The site on bacterial dihydrofolate reductase poses a problem of mixed chemistry. The target's Met, Leu, Phe and Ile side chains form a largely nonpolar cleft, while acidic and basic residues sit close together around it, so a binder must accommodate oily surface and both signs of charge within a small area.

Target sequence: MRIAMIAAMANNRVIGKDNKMPWHLPEDLRHFKAMTLGKPVVMGRKTFESIGRPLPGRHNIVISRQADLQIEGVTCVTSFEAAKRVAGDCEELVVIGGGQLYKQLLPQADRLYLTQINLDVDGDTFFPAWEDNEWQKTETQPSISADGLEYNFINLVKKC

Starting design, a helical minibinder of 89 residues: NRYEKLYERFFKLQFKKNKKKLDKIIEENIGINLYFFFIYVYDIVVDEIEKEIELDEEEEKILDKVLDEFMKEFDKKYEKKIKKLKKKR

Predicted structure:
Amino acid sequence: MRIAMIAAMANNRVIGKDNKMPWHLPEDLRHFKAMTLGKPVVMGRKTFESIGRPLPGRHNIVISRQADLQIEGVTCVTSFEAAKRVAGDCEELVVIGGGQLYKQLLPQADRLYLTQINLDVDGDTFFPAWEDNEWQKTETQPSISADGLEYNFINLVKKC
Amino acid sequence: NRYEKLYERFFKLQFKKNKKKLDKIIEENIGINLYFFFIYVYDIVVDEIEKEIELDEEEEKILDKVLDEFMKEFDKKYEKKIKKLKKKR
Repeated sequence: MRIAMIAAMANNRVIGKDNKMPWHLPEDLRHFKAMTLGKPVVMGRKTFESIGRPLPGRHNIVISRQADLQIEGVTCVTSFEAAKRVAGDCEELVVIGGGQLYKQLLPQADRLYLTQINLDVDGDTFFPAWEDNEWQKTETQPSISADGLEYNFINLVKKC
Repeated sequence: NRYEKLYERFFKLQFKKNKKKLDKIIEENIGINLYFFFIYVYDIVVDEIEKEIELDEEEEKILDKVLDEFMKEFDKKYEKKIKKLKKKR
């Protein structure tokens, strides 16, 4: 089982400020669906509350310290080890956020699917820093949105 | 065009369905990450559209334009609501 993390960020790893992002990138919403559809997705409770309902076509797994939490259409667990067990025999499990979960799980991640947006903004929430000597870029897809926003879909694989 | 107006109407309906939840989260000062909200809205809209038509590259560009305008309008409404909530303090 591979552990992947998916995130969109501005320069300096900004993933949010004041509960939103200062960009609109529909191409990233399509990319997120393409990268996660048909896979188990793991998230923290605050991320699920932001979504509001289970994402269709994916096994939704929510990590929460509340052992008796029950949400229709969602598998609730109390740890990442439990999340891996309920994901079962899958090729790839995708961590979709938020920032605390990214930080906690980066040491265990095998792949990063990043959307790097070329935008300088202030932030209060960040994707964790990673070491360049531990990660290999395997794919980059630079592009420009309809509104002229430069961005890049970057795949990283953990070095052996 | 007719597909563009259908997409706009469909997005407005999804916001009606989720407005009460969004308002409650904002009022309780619990952060909502709009990125994840838009991921959900995109997913639902595309699934409903694909039940009726197959999206080609031209139709995807129209969808992207409509979605971008929608997100910009939503950000303005969200900022206005947050400012009202902060003034109540």

All structures and binding effects here are computed rather than measured, and may be mistaken. Every mutation is in the binder, and each mutant is built on and compared with the working design, the best one so far.

## Ile39→Lys

Ile39→Lys is predicted to be severely damaging. The isoleucine, on binder helix 2, rests against target Phe32 and Leu55, whereas the lysine mutant cannot be placed reliably on the target. Burying a charge in this nonpolar patch is the likely cause, and Ile39 stays.

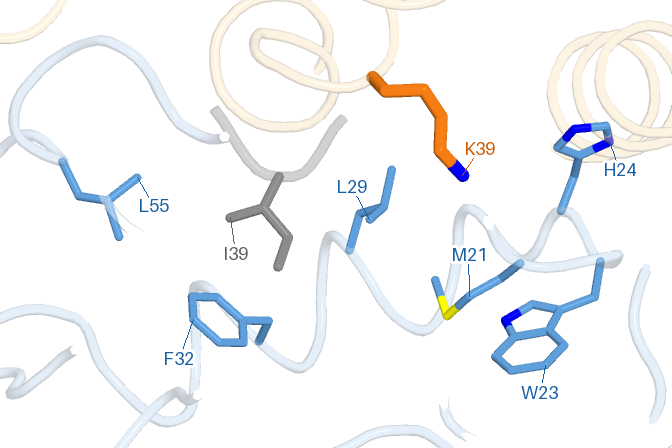
Ile39→Lys laid onto the earlier pose near target Phe32 and Leu55, with the old side chain gray, the new one orange and target residues blue. The close-ups each come from a single predicted structure, whose polar contacts are dashed; only those that persist from model to model count as bonds in the text.

## Phe36→Tyr + Asp43→Glu + Ile44→Leu

Phe36→Tyr + Asp43→Glu + Ile44→Leu, all on helix 2, is predicted to be tolerated without benefit. Tyr36 keeps the ring's contacts with target Thr47, Ser50, Ile51 and Ile96 and adds a hydrogen bond to the Ile96 backbone, which may only repay the cost of burying a hydroxyl. Glu43 preserves the salt bridge to target Arg58, and neither residue at 44 makes steady contact. The working design is unchanged.

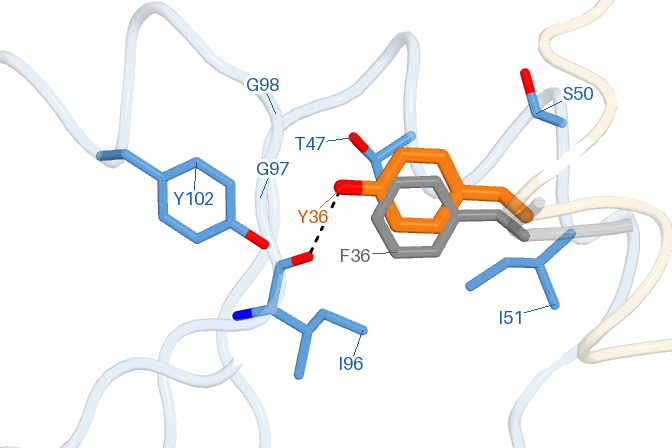
Phe36→Tyr among target Thr47, Ser50, Ile51 and Ile96.

## Asp43→Glu + Asp68→Ala

Asp43→Glu + Asp68→Ala is expected to help. Either acid at 43 touches target Lys33 and pairs with Arg58. On helix 3, Ala68 still meets target Pro26 but no longer holds a negative charge near target Asp147. Relief of that repulsion is a plausible explanation, though Ala68 is not tested alone. Both mutations are kept.

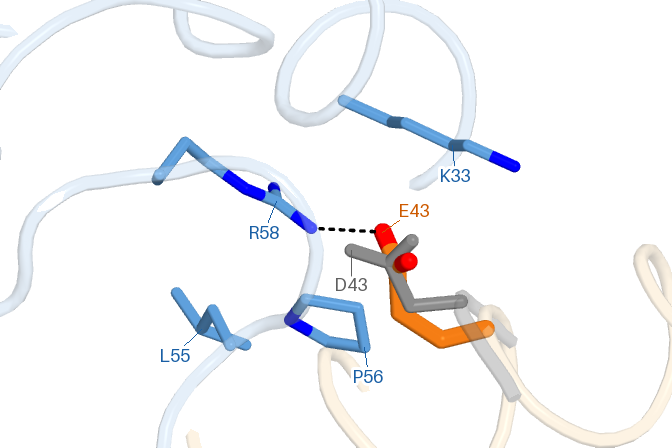
Asp43→Glu beside target Lys33 and Arg58.

## Asp75→Asn

Little change in binding is expected from Asp75→Asn. This helix 3 position trades a salt bridge to target Lys20 for packing and a hydrogen bond with target His24, apparently an even exchange. The working design keeps Asp75.

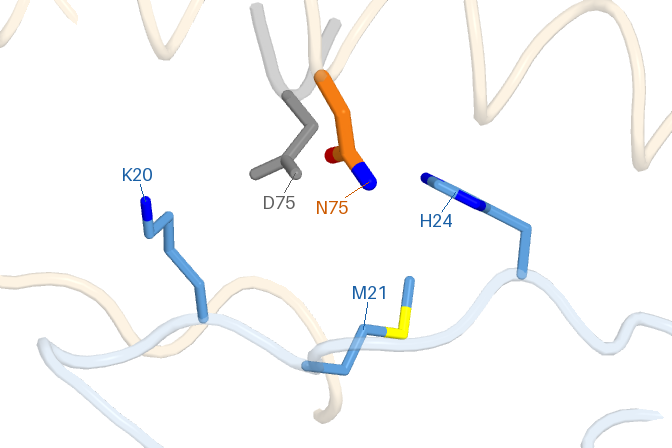
Asp75→Asn with target Lys20, Met21 and His24.

## Leu34→Tyr + Lys65→Glu

Leu34→Tyr + Lys65→Glu is expected to hurt badly. Binder Leu34 lies against target Lys20 and shares a backbone hydrogen bond with target Asn19, while Lys65 on helix 3 touches target Ala146. The mutant has no dependable bound structure and is dropped. The ring may crowd the start of helix 2, or the acid may be repelled by target Asp147.

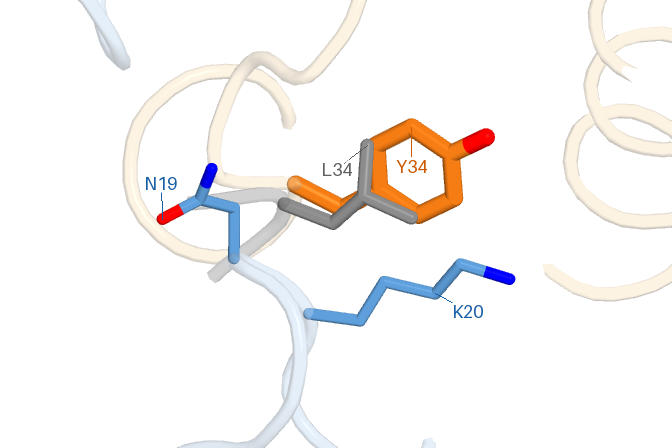
Leu34→Tyr beside target Asn19 and Lys20.

## Tyr42→Trp

Tyr42→Trp is predicted to be damaging. On helix 2, tryptophan still covers target Leu29 and Arg30 and also reaches Lys33, but loses tyrosine's hydrogen bond to Arg30. Binder Leu34 parts from target Asn19 and Lys20, and binder Tyr35 from target Ala8, suggesting that the larger ring shifts the helix. Tyr42 stays.

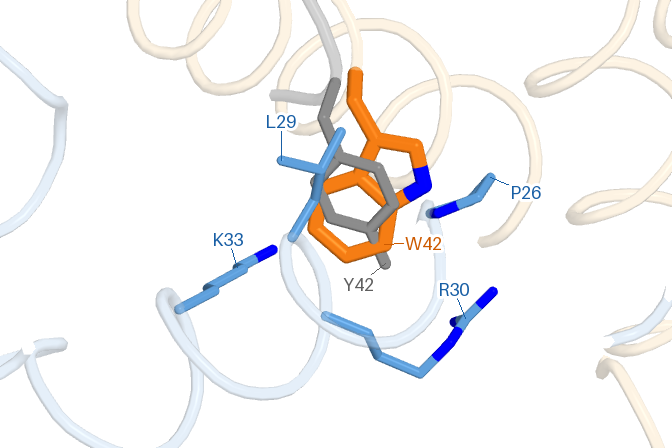
Tyr42→Trp against target Leu29, Arg30 and Lys33.

## Leu22→Phe + Asp64→Leu + Glu69→Lys

Together, Leu22→Phe + Asp64→Leu + Glu69→Lys are predicted to be advantageous. On helix 3, Leu64 stays against target Pro26 and Glu27, giving up a salt bridge to Arg30 but removing an acid from beside Glu27. Lys69 makes no steady contact, yet replaces an acid close to target Asp147. Reduced repulsion may thus outweigh the lost bridge. Position 22 has no lasting contact before or after, though its helix 1 neighbor Ile25 now meets target Gly52 and Arg53. All three are carried forward.

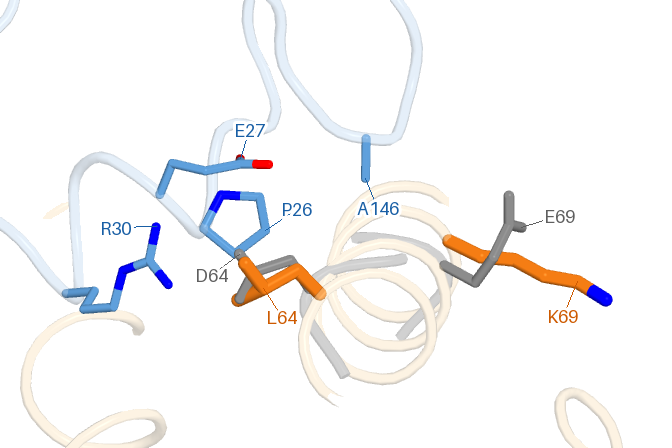
Asp64→Leu and Glu69→Lys with target Pro26, Glu27, Arg30 and Ala146.

## Asn33→Thr + Phe38→Asn + Lys72→Leu

Heavy damage is predicted for Asn33→Thr + Phe38→Asn + Lys72→Leu. In the binder loop, Thr33 retains backbone bonding to target Ser50 and adds packing on Asn19 and Ser50. Asn38 puts a polar amide where a ring met target Leu29, and Leu72 still touches target His24 but forfeits the salt bridge to Asp147. Any of the three could contribute, and none is kept.

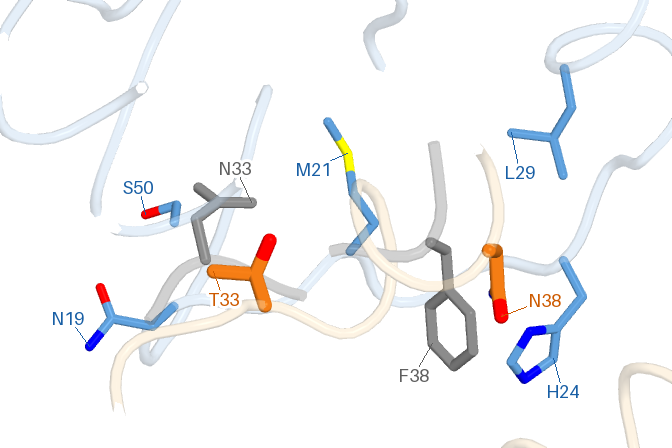
Asn33→Thr and Phe38→Asn near target Asn19, Leu29 and Ser50.

## Glu60→Leu + Asp75→Asn

The helix 3 pair Glu60→Leu + Asp75→Asn is expected to help. Leu60 remains against target Arg30, whose salt bridge passes to binder Glu50 and which gains a hydrogen bond from binder Tyr42. Position 75 moves from target His24 to Lys20. Since Asp75→Asn alone was neutral in an earlier background, Leu60 or the combination is the likelier cause. Both join the working design.

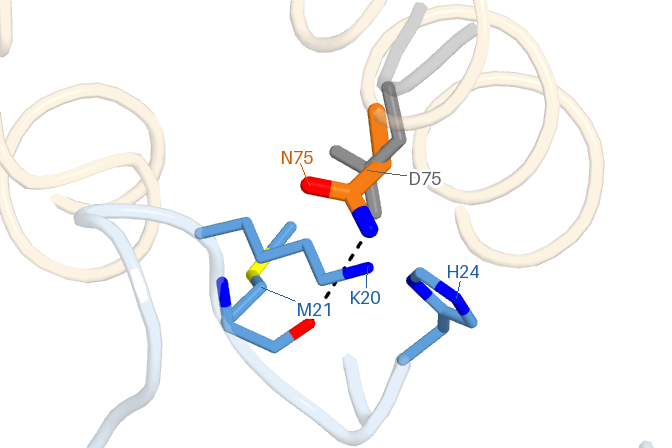
Asp75→Asn near target Lys20, Met21 and His24.

## Glu43→Asp + Asn75→Asp

The double reversion Glu43→Asp + Asn75→Asp is predicted to be neutral. Asp43 touches target Pro56 instead of Lys33 but still pairs with Arg58, and position 75 shifts from target Lys20 to His24. Charge seems to matter more than length at 43. The working design retains Glu43 and Asn75.

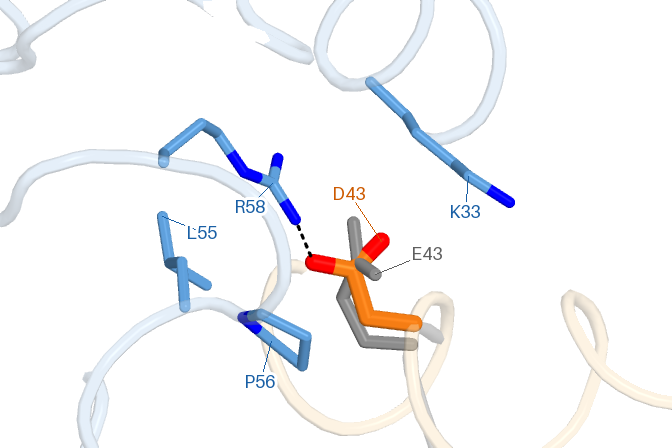
Glu43→Asp with target Lys33, Pro56 and Arg58.

## Ile25→Phe + Asn33→Thr

Ile25→Phe + Asn33→Thr is expected to hurt greatly. Ile25 on helix 1 sits against target Gly52 and Arg53, whereas Phe25 only grazes target Glu49. Thr33 keeps the backbone hydrogen bond with target Ser50, but binder Ile39 loses target Leu55. The ring may fit poorly, although Thr33, now present in two strongly disfavored mutants, is also suspect. Both are discarded.

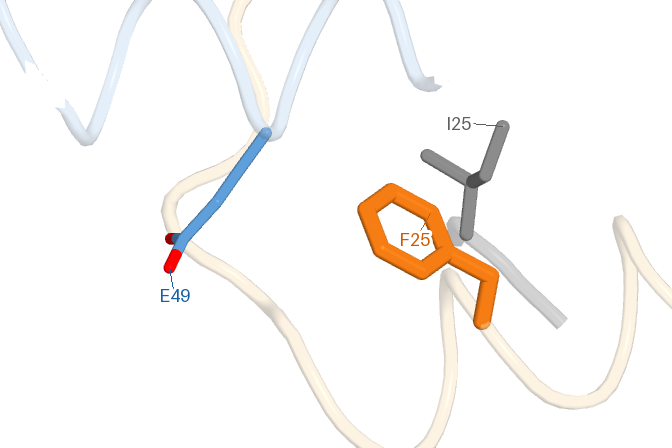
Ile25→Phe near target Glu49, with the old binder laid onto the new pose.

## Phe10→Met

Phe10→Met is predicted to be advantageous and is adopted. Neither side chain at this helix 1 position touches the target consistently, so the contacts do not explain the gain. Altered packing within the binder is one possibility.

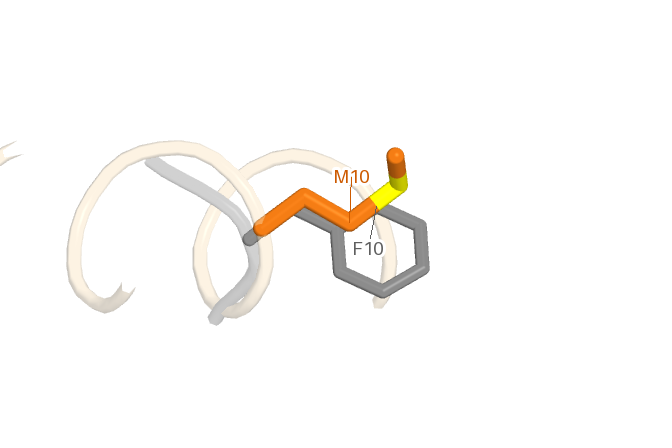
Phe10→Met, with no target residue close enough to be drawn.

## Leu34→Val + Phe36→Thr + Glu43→Gly

Shrinking three helix 2 residues with Leu34→Val + Phe36→Thr + Glu43→Gly is predicted to be highly damaging. Val34 no longer reaches target Met21. Thr36 holds target Ser50 and Ile51 but loses Thr47 and Ile96, and Gly43 gives up target Lys33 and the Arg58 salt bridge. Poorer filling, lost charge pairing and a less stable helix may all contribute. The mutant is set aside.

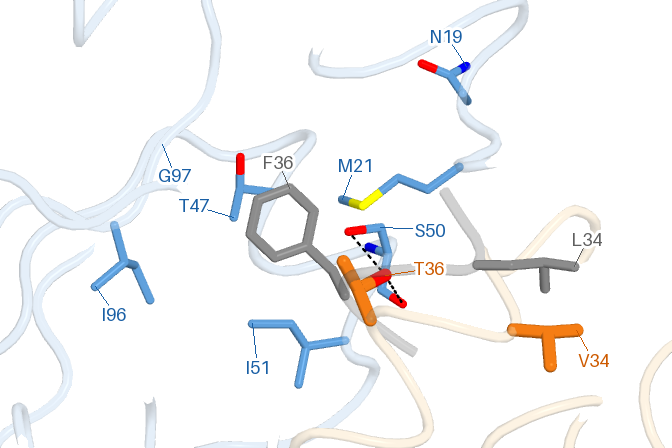
Phe36→Thr and Leu34→Val among target Met21, Thr47, Ser50, Ile51 and Ile96.

## Leu13→Lys + Leu63→Phe

Leu13→Lys + Leu63→Phe is expected to help. These positions, on helices 1 and 3, lack steady target contacts before and after, so the effect is probably indirect. Elsewhere, binder Tyr35 gains target Trp23 and binder Asn75 gains target His24, while binder Leu34 loses target Met21. Both mutations are kept.

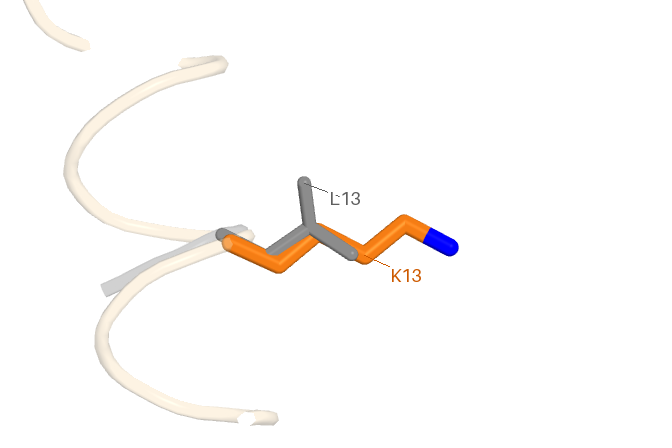
Leu13→Lys, with no target residue near enough to appear.

## Phe37→Ser + Ala68→Trp

Predicted binding is hurt sharply by Phe37→Ser + Ala68→Trp, despite new contacts. Ser37 on helix 2 keeps the backbone bond to target Ser50 and adds another hydrogen bond there, while Trp68 spreads beyond target Pro26 to His24 and Asp147. However, binder Ile25 leaves target Gly52 and Arg53, and binder Ile39 leaves target Leu55. Added bulk at 68 or the missing ring at 37 may unseat the binder, and neither mutation is retained.

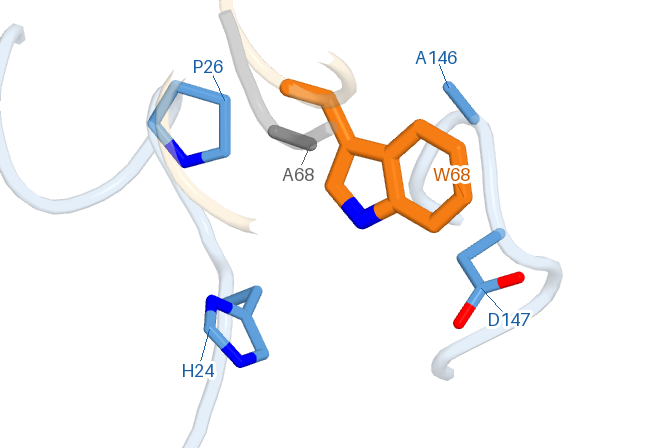
Ala68→Trp beside target His24, Pro26 and Asp147.

## Glu43→Lys + Leu60→Phe + Leu64→Glu

Glu43→Lys + Leu60→Phe + Leu64→Glu is predicted to be very damaging, and yields no trustworthy bound arrangement. Judging from the earlier pose, Lys43 would face target Arg58 with a like charge, Glu64 would return an acid beside target Glu27, and Phe60 would add bulk against target Arg30. Repulsion is a reasonable inference, though the effects are not separated. The working design stands.

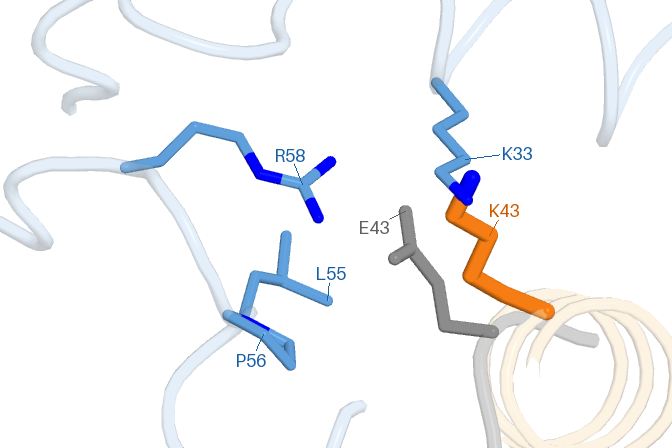
Glu43→Lys laid onto the earlier pose near target Lys33 and Arg58.

## What this target wants

The best design is the one reached with Leu13→Lys + Leu63→Phe, and it is predicted to bind far better than the start. It also carries Phe10→Met + Leu22→Phe + Asp43→Glu + Glu60→Leu + Asp64→Leu + Asp68→Ala + Glu69→Lys + Asp75→Asn, and its interface is modelled with confidence.

Final sequence: NRYEKLYERMFKKQFKKNKKKFDKIIEENIGINLYFFFIYVYEIVVDEIEKEIELDEEELKIFLKVLAKFMKEFNKKYEKKIKKLKKKR

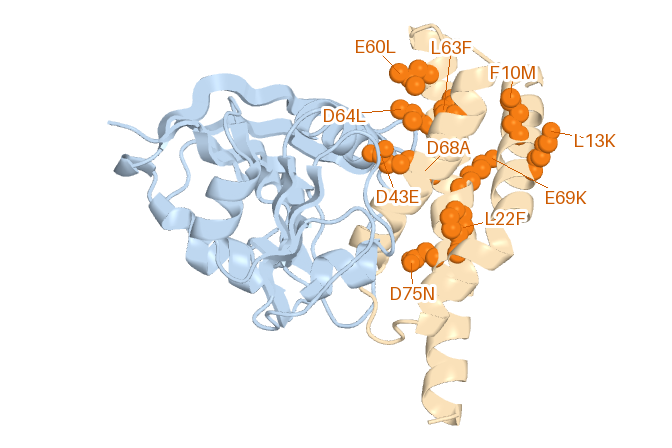
The final complex, with the target pale blue, the binder pale orange and side chains that differ from the start as orange spheres.

The predictions favor a binder whose helix 2 fills the cleft with nonpolar and aromatic side chains: Tyr35 against target Met21 and Leu29 with a hydrogen bond to Asp28, Phe or Tyr at 36 against target Ile51, and Ile39 against target Phe32 and Leu55. At the edge, they prefer Tyr to Trp at 42, and an acid of either length at 43 to pair with target Arg58.

On helix 3, they favor uncharged residues of modest size, with Leu60, Leu64 and Ala68 along target Arg30, Glu27 and Pro26. Positions outside the interface, such as binder residue 10, also merit attention. Lysine at 39 is the clearest thing to avoid. With less certainty, because the mutations came in groups, the predictions also disfavor acids near target Glu27 and Asp147, a base facing target Arg58, small polar replacements for the binder's rings at 36 to 38, and bulky aromatics at binder positions 25, 34 and 68.